# Reshaping a nanobody against a MazG-like protein

The starting design is a nanobody modelled against a MazG-like family protein from Actinomycetes, resting on a largely helical patch through its CDR2 and CDR3 loops. All structures and effects described here come from computation, and none has been measured.

Target: MKNTRSDWDMWADVAALVVWLNRTNPVDDHELTLRIAKISEEAGEAIAARIGMLGQNPRKGITHDTADLAGELCDVIVTAGVALTTLLGDANAARGFLAAKLGQIRDRAAQVQAQNADGWRPLAQSGGAA

Starting nanobody: QVKLEESGGGLVQAGGSLRLSCAASERTESIAYWAWFRQAPGAEREFVAVILRVLGFTYYADSVKGRFTISRDNAKVTVYLQMNNLKREDTAVYFCAVGKRIFGFINESYADYWGQGTQVTVSS

This is the structural model for those sequences.
């Protein structure tokens, strides 16, 4: 039995976020730069959550859990989607571009796996065995 | 100083095919994308298709998807638009455009260089 939501992807929701952002922040080179910078902010929050899970600051102890880290990783994904949509001007174009890039990554990974099954290692991946 | 020359336009019956060409006058190293736009009488210019230098990524307007194919021949510095199953709605002046950055390639205002346009007329 097929799910009614089994084919969901993020891009309609990202499109809506970009439309919302554009209402108060007209797109230009400066705004594109700020949307790219937001990715770094969210990546910083992800590492802060990880530090909080481990209790690396002895004055604070454990302050974060897995849900906090997962949330910040989702924010990294969403902000990158917003930036890509802003760059290309359309969420469907962003979806297509990401799909093409993932295809390139999968083809490279499949080639490396086949090469490793033949008993050799790619120079770019490792100069020695573990 | 990139100069673009379109060719291949003309009159064609509905259901027919045309191939447009756009030849660039000089080096394409600084060009990030090659695109086709079109303008029907009394309408705004609209995006048709793009091919990006990166990945060779192509993207199409919904109205032409599956019927039009954009391609590049790097040896001749030429971009093509193969138009199949043409409809009366495809009647327009077709413009070749290039941009130095892929920023907003769907939006005509970000293209850096334009061709003069070539007329495509689809009769019923």
């Amino acid at each position: 039995m097929k799910n009614t939501r089994s084919d969901w992807d993020m891009w309609a929701d990202v499109a809506a976020l970009v439309v919302w952002l554009n209402r108060t922040n007209p797109v230009d080179d400066h705004e594109l730069t700020l949307r790219i910078a937001k990715i770094s902010e969210e990546a910083g929050e992800a590492i802060a959550a990880r530090i909080g899970m481990l209790g690396q600051n002895p004055r604070k102890g454990i302050t974060h859990d897995t849900a906090d880290l997962a949330g910040e990783l989702c924010d990294v994904i969403v902000t990158a989607g917003v930036a890509l949509t802003t760059l290309l001007g359309d969420a469907n174009a962003a979806r297509g571009f990401l799909a093409a890039k993932l295809g390139q990554i999968r083809d490279r990974a499949a080639q490396v796996q086949a090469q490793n099954a033949d008993g050799w290692r790619p120079l770019a991946q490792s100069g020695g065995a573990a | 100083q990139v100069k673009l020359e379109e060719s291949g336009g003309g009159l064609v019956q509905a259901g027919g095919s045309l191939r447009l060409s756009c030849a660039a006058s000089e080096r394409t190293e600084s060009i990030a994308y090659w695109a086709w736009f079109r303008q029907a009488p009394g309408a705004e210019r609209e995006f048709v298709a793009v091919i990006l230098r990166v990945l060779g990524f192509t993207y199409y307007a919904d109205s032409v998807k599956g019927r039009f194919t954009i391609s590049r021949d790097n040896a001749k510095v030429t971009v093509y638009l193969q138009m199949n199953n043409l409809k009366r709605e495809d009647t327009a002046v077709y413009f070749c455009a290039v941009g130095k950055r892929i920023f907003g390639f769907i939006n005509e205002s970000y293209a850096d260089y334009w061709g003069q346009g070539t007329q495509v007329t689809v009769s019923s």

Residues are numbered sequentially along each chain, with no antibody numbering scheme.

In CDR2, the binder's Leu52, Val54, Leu55 and Phe57 gather around target Phe97, while Tyr59 hydrogen-bonds to target Asp90. In CDR3, Arg101 forms a salt bridge with target Asp29, and residues 102 to 106 lie along a surface that includes target Val27, Leu32, Leu87, Leu88 and Asp90.

Every swap is in the binder. Each design is built on, and compared with, the best one so far, called the template.

## G104L

What happens when Gly104 in CDR3 gains a leucine side chain? The modelled interaction gets much weaker. The glycine makes a backbone hydrogen bond with target Leu87, whereas the new design has no reliable placement on the target. Leucine can make the same bond in principle, so its bulk or more restricted backbone may sit poorly among these particular neighbours.

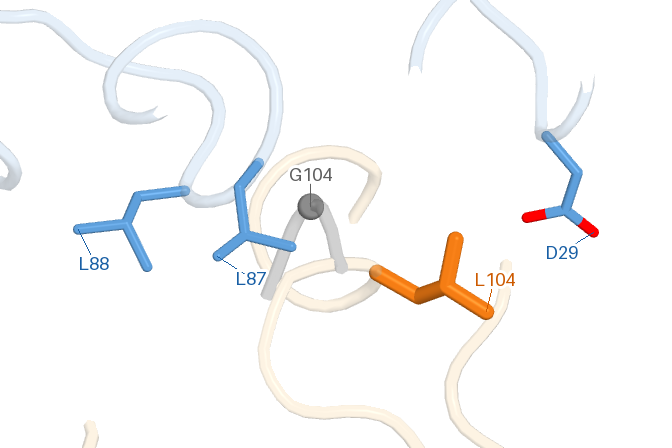
G104L overlaid on the template's pose near target Asp29, Leu87 and Leu88, with the old residue gray, the new one orange and the target blue. The close-ups each come from a single predicted structure, whose polar contacts are dashed; the text goes by what most predictions agree on, which may be fewer bonds.

## L52M/Y59S/R101N/F105Y

How does the binder respond to two swaps in each contacting loop? Predicted affinity falls sharply, and the binding position becomes uncertain. In the template, Leu52 touches target Phe97 and Phe105 touches target Leu88. Methionine and tyrosine are fairly close substitutes, but Ser59 probably cannot reach target Asp90, and neutral Asn101 cannot form a salt bridge with target Asp29. Any of the four could contribute.

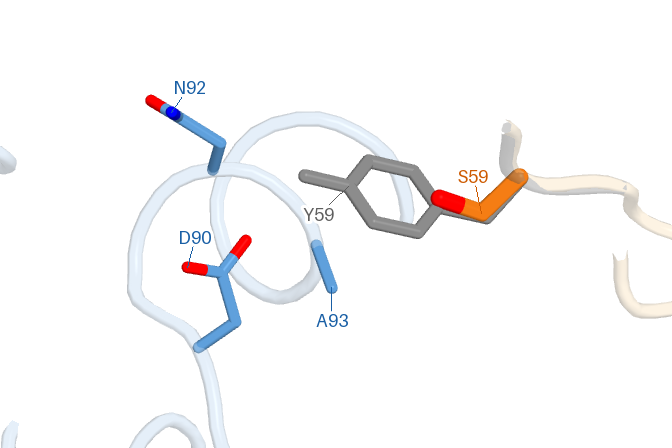
Y59S superimposed on the template's pose, beside target Asp90, Asn92 and Ala93.

## L55T/F57Y/F105E/I106F

What about threonine and tyrosine in CDR2, with glutamate and phenylalanine in CDR3? This is predicted to diminish binding greatly, leaving no dependable pose. Leu55 normally spans target Phe97, Ala100, Lys101 and Gln104, a long reach for threonine. Glu105 would put a negative charge where a ring meets target Leu88, and Tyr57 and Phe106 both add bulk. The effects cannot be separated.

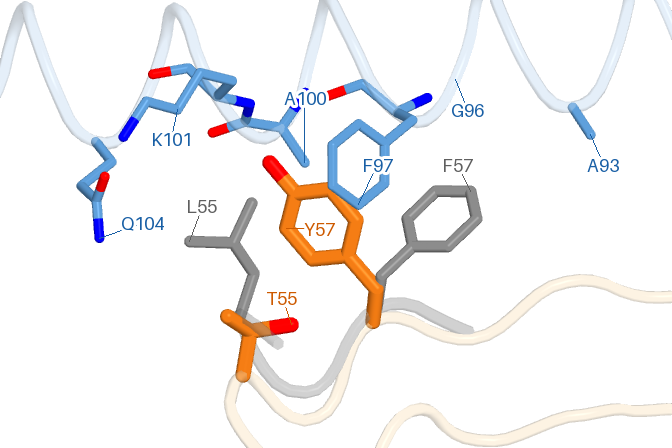
L55T and F57Y laid onto the template's pose, facing target Ala93, Gly96, Phe97, Ala100, Lys101 and Gln104.

## L55N/Y59M/F103V/I106K

Where do asparagine and methionine in CDR2, plus valine and lysine in CDR3, take the design? The modelled interaction weakens drastically, and no clear arrangement emerges. Lys106 might seem a good partner for target Asp90, which Ile106 touches. But Met59 lacks the hydroxyl that bonds to that aspartate, Asn55 makes a nonpolar contact polar, and Val103 is much smaller than the ring lying on target Val27, Asp28, Leu32 and Leu87.

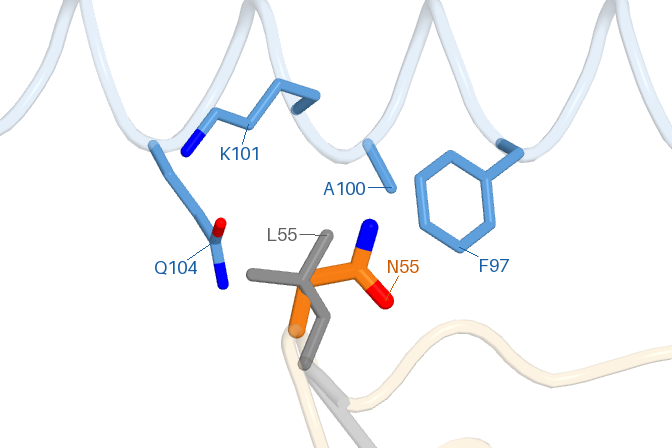
L55N with target Phe97, Ala100, Lys101 and Gln104.

## F57N/F103L/F105K/Y110H

What follows from exchanging four aromatic residues at once? Predicted affinity drops steeply, and the binder cannot be placed with confidence. The template's Phe57 covers target Gly96 and Phe97, and its Phe103 and Phe105 lie against target leucines, while Tyr110 only grazes target Val27. Losing so much flat, nonpolar surface is a plausible cause.

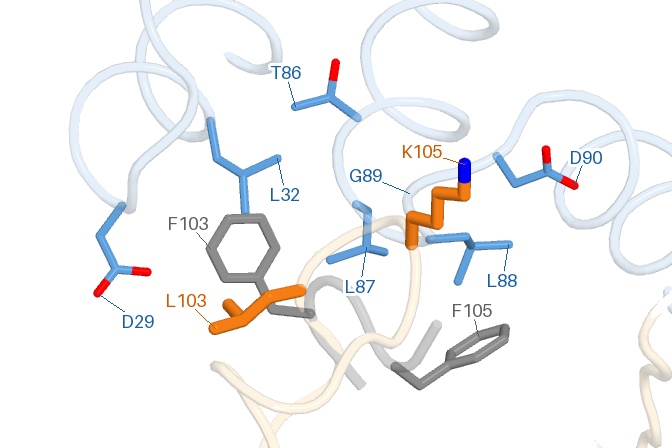
F103L and F105K overlaid on the template's pose, near target Asp29, Leu32 and Thr86 through Asp90.

## L55E/G104F

How do a charge in CDR2 and a ring in CDR3 fare together? The computed interaction is far weaker, with no trustworthy pose. Glu55 could conceivably pair with target Lys101, but it would also bring a carboxylate against target Phe97 and Ala100, where leucine packs. Phe104 adds considerable bulk at the backbone link to target Leu87. Either swap might be responsible.

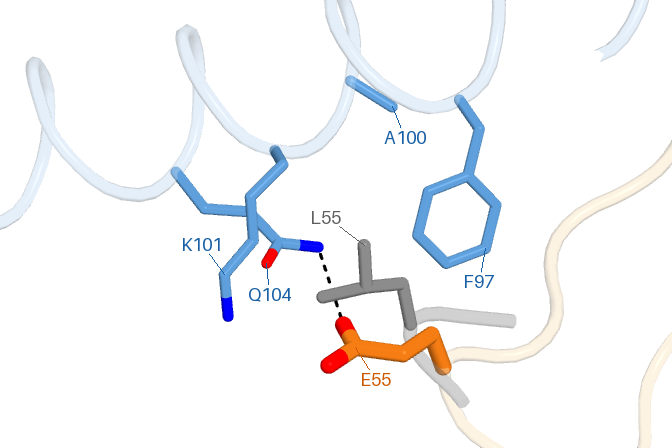
L55E beside target Phe97, Ala100, Lys101 and Gln104.

## I106L

Does it matter where the side chain at CDR3 position 106 branches? It does: leucine is predicted to boost binding, and this design becomes the template. Ile106 touches target Asp90, while Leu106 also reaches Gly89. Branching farther from the backbone may fit this target loop more comfortably.

The neighbours adjust too. Binder Phe103 picks up target Asp29, while Ile102 loses its packing on target Leu87 and Gly104 loses its hydrogen bond to that residue. That bond is evidently not required for a better prediction.

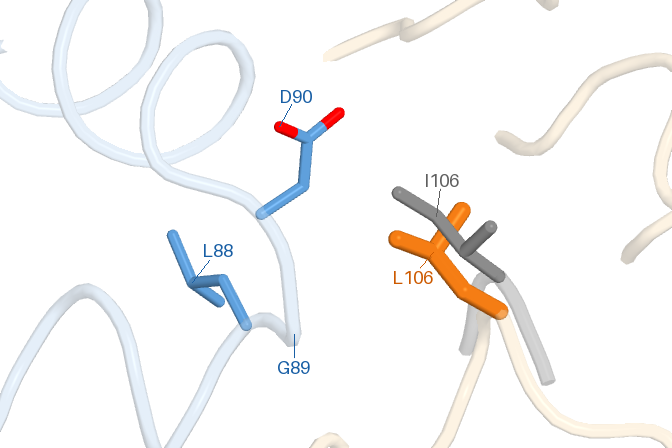
I106L next to target Leu88, Gly89 and Asp90.

## F105Y/Y110F

What if CDR3 gains a hydroxyl at 105 and gives one up at 110? Predicted affinity falls. Tyr105 keeps the packing on target Leu88 and adds a hydrogen bond to its backbone, while Phe110 loses tyrosine's faint contact with target Val27 and Asp28. These contacts do not readily explain the decline, though a new hydrogen bond must always repay the cost of shedding water.

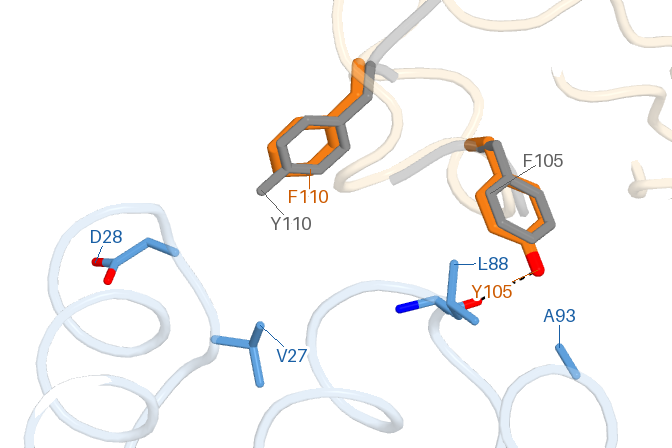
F105Y and Y110F with target Val27, Asp28, Leu88 and Ala93.

## F57G/Y59S/F103W/F105Y

What comes of shrinking two CDR2 rings while enlarging two in CDR3? The modelled interaction gets much weaker, and the pose is unresolved. Gly57 removes the side chain covering target Ala93, Gly96 and Phe97, and Ser59 gives up the ring against target Asn92 and Ala93. Trp103 and Tyr105 may also crowd the surface around target Leu87 and Leu88.

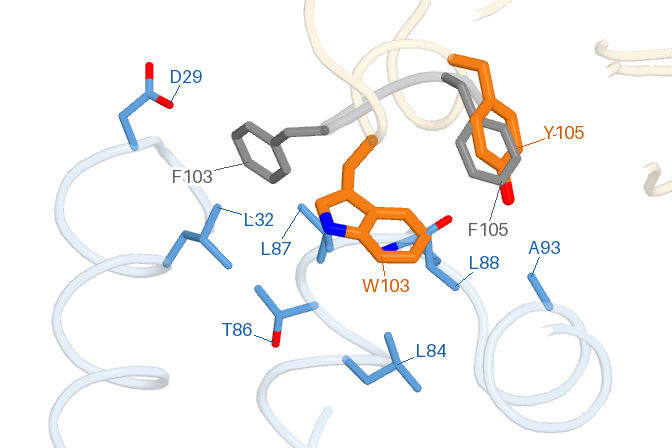
F103W and F105Y superimposed on the template's pose, among target Asp29, Leu32, Leu84, Thr86, Leu87, Leu88 and Ala93.

## L55Y/F57V

What if CDR2 carries its ring at 55 and its branched side chain at 57? The exchange is predicted to diminish binding severely, and no convincing placement remains. Both original residues touch target Phe97, but Leu55 extends toward target Lys101 and Gln104, while Phe57 covers the small Ala93 and Gly96. Valine may leave that shallow surface bare, and tyrosine may not fit leucine's place.

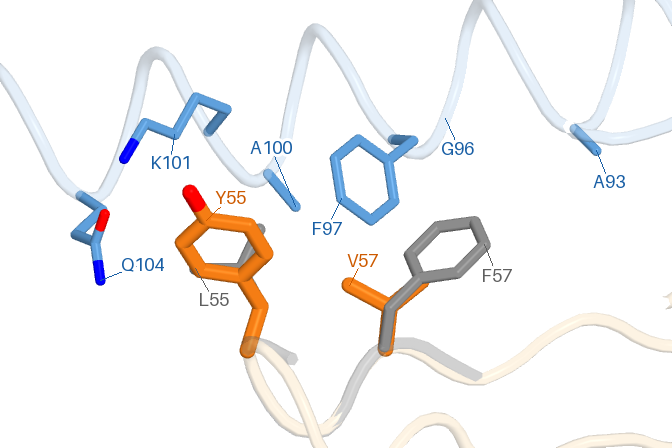
L55Y and F57V laid onto the template's pose, opposite target Ala93, Gly96, Phe97, Ala100, Lys101 and Gln104.

## E29D/L106T

How does a shorter acid in CDR1 combine with threonine in CDR3? Predicted affinity falls a long way. Binder position 29 makes no lasting contact with either residue. Thr106 only brushes target Leu88 and Gly89, where leucine packed on Gly89 and Asp90. Binder Gly104 regains its bond to target Leu87 and Phe105 reaches target Ala93, but Phe103 leaves target Asp29. The smaller, more polar threonine is the likelier cause, although it is not tested alone.

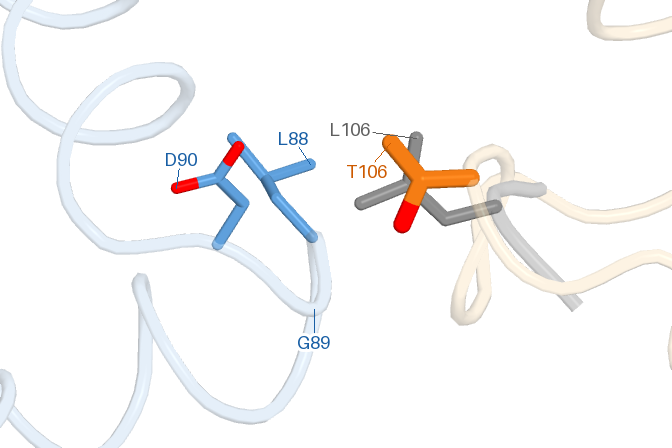
L106T beside target Leu88, Gly89 and Asp90.

## F103L

What does leucine do in place of Phe103 in CDR3? On its own, it makes the modelled interaction far weaker and the binder's position uncertain. Phenylalanine stretches across target Val27, Asp28, Asp29, Leu32 and Leu87. Leucine is also hydrophobic, so the ring's size and flat shape are probably what this site favors.

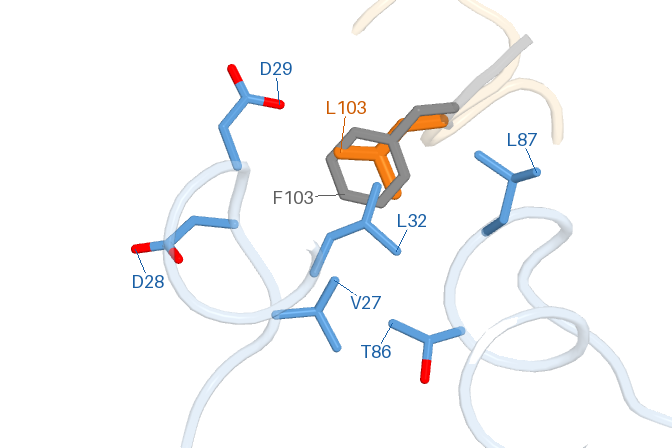
F103L with target Val27, Asp28, Asp29, Leu32, Thr86 and Leu87.

## Y59M/F105I

What happens when a ring in each loop turns aliphatic? Predicted affinity declines. Met59 still packs on target Asn92 and Ala93 but cannot keep the hydrogen bond to Asp90. Ile105 trades packing on target Leu88 for a backbone hydrogen bond with it. Binder Gly104 bonds to target Leu87 again, while Phe103 loses target Asp29 and Leu106 loses target Gly89. The backbone bonds apparently do not offset the losses.

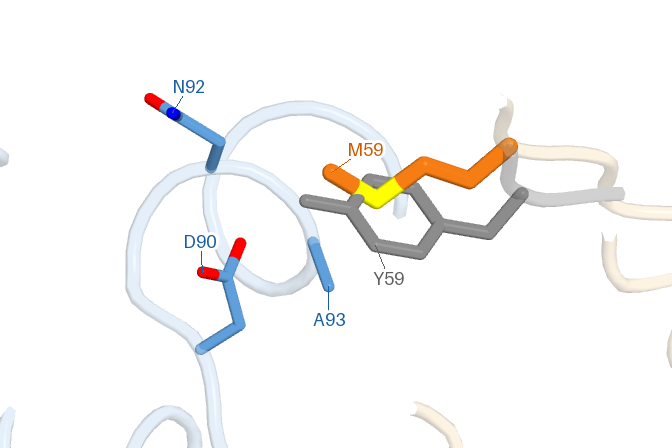
Y59M near target Asp90, Asn92 and Ala93.

## T28D/G104P/L106T/Y110Q

How does the binder take an aspartate in CDR1 with proline, threonine and glutamine in CDR3? The computed interaction weakens greatly, without a credible pose. Binder Thr28 has no regular contact to lose, and Tyr110 has only faint ones. Proline stiffens the backbone and removes its amide hydrogen beside target Leu87, while Thr106 again shortens the side chain facing target Gly89 and Asp90. Those two are the more plausible causes.

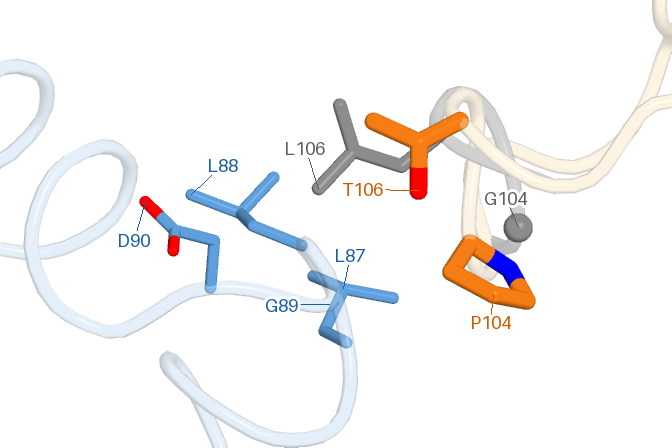
L106T and G104P alongside target Leu87, Leu88, Gly89 and Asp90.

## F105I

What does isoleucine at CDR3 position 105 do by itself? Predicted affinity plunges, and the model no longer settles on a placement. In this template, Phe105's ring on target Leu88 seems hard to replace. The loss is larger than when Y59M accompanies the same swap, a difference the contacts do not explain.

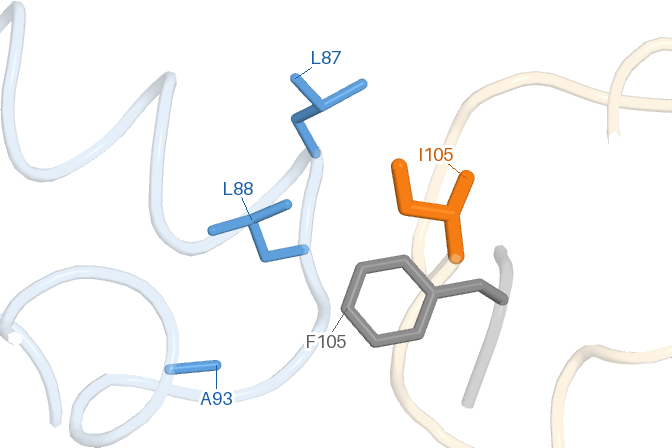
F105I with target Leu87, Leu88 and Ala93.

## L52F/G104L/F105I/S109K

What happens when G104L and F105I come together with a CDR2 phenylalanine and a CDR3 lysine? The modelled interaction gets stronger, and all four swaps pass into the template.

Phe52 keeps leucine's contact with target Phe97 and also reaches target Leu88. Leu104 packs on target Val27 and forms a backbone hydrogen bond with Leu87, while Ile105 bonds to the backbone of target Leu88. Position 109 has no steady contact before or after. Meanwhile, binder Phe103 loses target Asp29 and Leu87, and Leu106 loses target Gly89.

G104L and F105I each greatly lowered predicted affinity when made alone, so context matters. Perhaps Phe52 takes over the packing on target Leu88 that Phe105 supplied, letting CDR3 settle differently. No single swap can be given the credit.

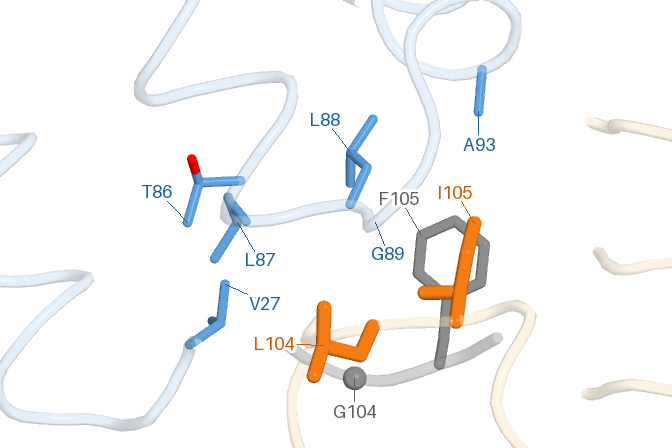
G104L and F105I against target Val27, Thr86, Leu87, Leu88, Gly89 and Ala93.

## Y59R/I102L/L104S/L106M

What about arginine in CDR2, with leucine, serine and methionine in CDR3? These swaps are predicted to diminish binding heavily, and the pose becomes unreliable. Arg59 could pair with target Asp90, but may not reproduce tyrosine's packing on Asn92 and Ala93. Ser104 removes the nonpolar side chain against target Val27. The other swaps are milder, at positions that skim target Leu87 and Leu88 or touch Asp90, but cannot be cleared.

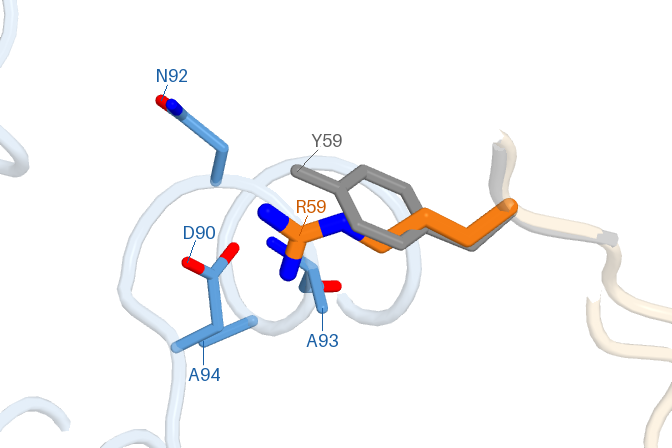
Y59R overlaid on the template's pose, near target Asp90, Asn92, Ala93 and Ala94.

## A32E/A111Y

What is the effect of enlarging two alanines, one in CDR1 and one in CDR3? Predicted affinity rises, and both swaps are kept. Neither position holds a steady contact with the target, before or after. However, binder Phe103 regains its packing on target Leu87, and Ile105 now packs on target Leu88 as well as bonding to its backbone. An indirect effect on loop shape is possible, though the two contributions are not separated.

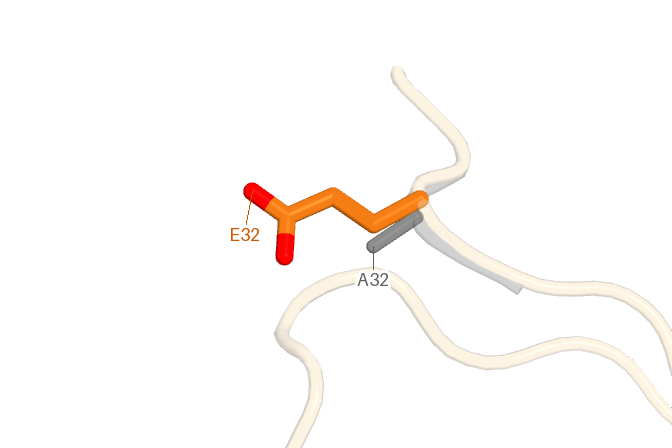
A32E, with no target residue close enough to be drawn.

## What the target wants from a binder

The best design overall carries A32E/L52F/G104L/F105I/I106L/S109K/A111Y. Its interface is modelled with confidence, and its predicted binding is far stronger than that of the starting design.

Its sequence: QVKLEESGGGLVQAGGSLRLSCAASERTESIEYWAWFRQAPGAEREFVAVIFRVLGFTYYADSVKGRFTISRDNAKVTVYLQMNNLKREDTAVYFCAVGKRIFLILNEKYYDYWGQGTQVTVSS

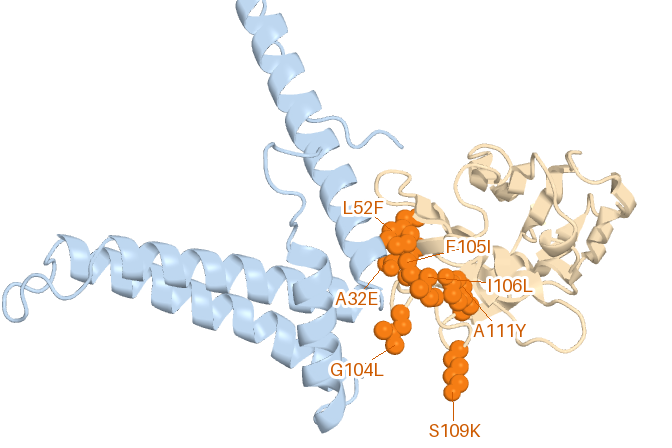
The whole final complex, with the target pale blue, the binder pale orange and the side chains that differ from the start as orange spheres.

The predictions favor a nonpolar CDR2 cluster around target Phe97, made of Phe52, Val54, Leu55 and Phe57, with Phe52 also reaching target Leu88. The best design retains two polar side-chain links, from Tyr59 to target Asp90 and from Arg101 to target Asp29. None of these positions is changed alone, so their individual importance is inferred.

In CDR3, the clearest predicted preferences are phenylalanine over leucine at 103, across target Val27, Leu32 and Leu87, and leucine over isoleucine at 106, beside target Asp90. Leu104 and Ile105 supply nonpolar packing and backbone bonds to target Leu87 and Leu88, but are favored only in the company of Phe52 and Lys109. Glu32 and Tyr111 help as a pair, apparently indirectly.

The predictions argue against shrinking the rings at 57, 59 and 103, putting polar residues at 55 or 106, and making G104L or F105I in isolation. They favor fitting the target's hydrophobic surface with both loops together, since added hydrogen bonds do not by themselves ensure a stronger modelled interaction.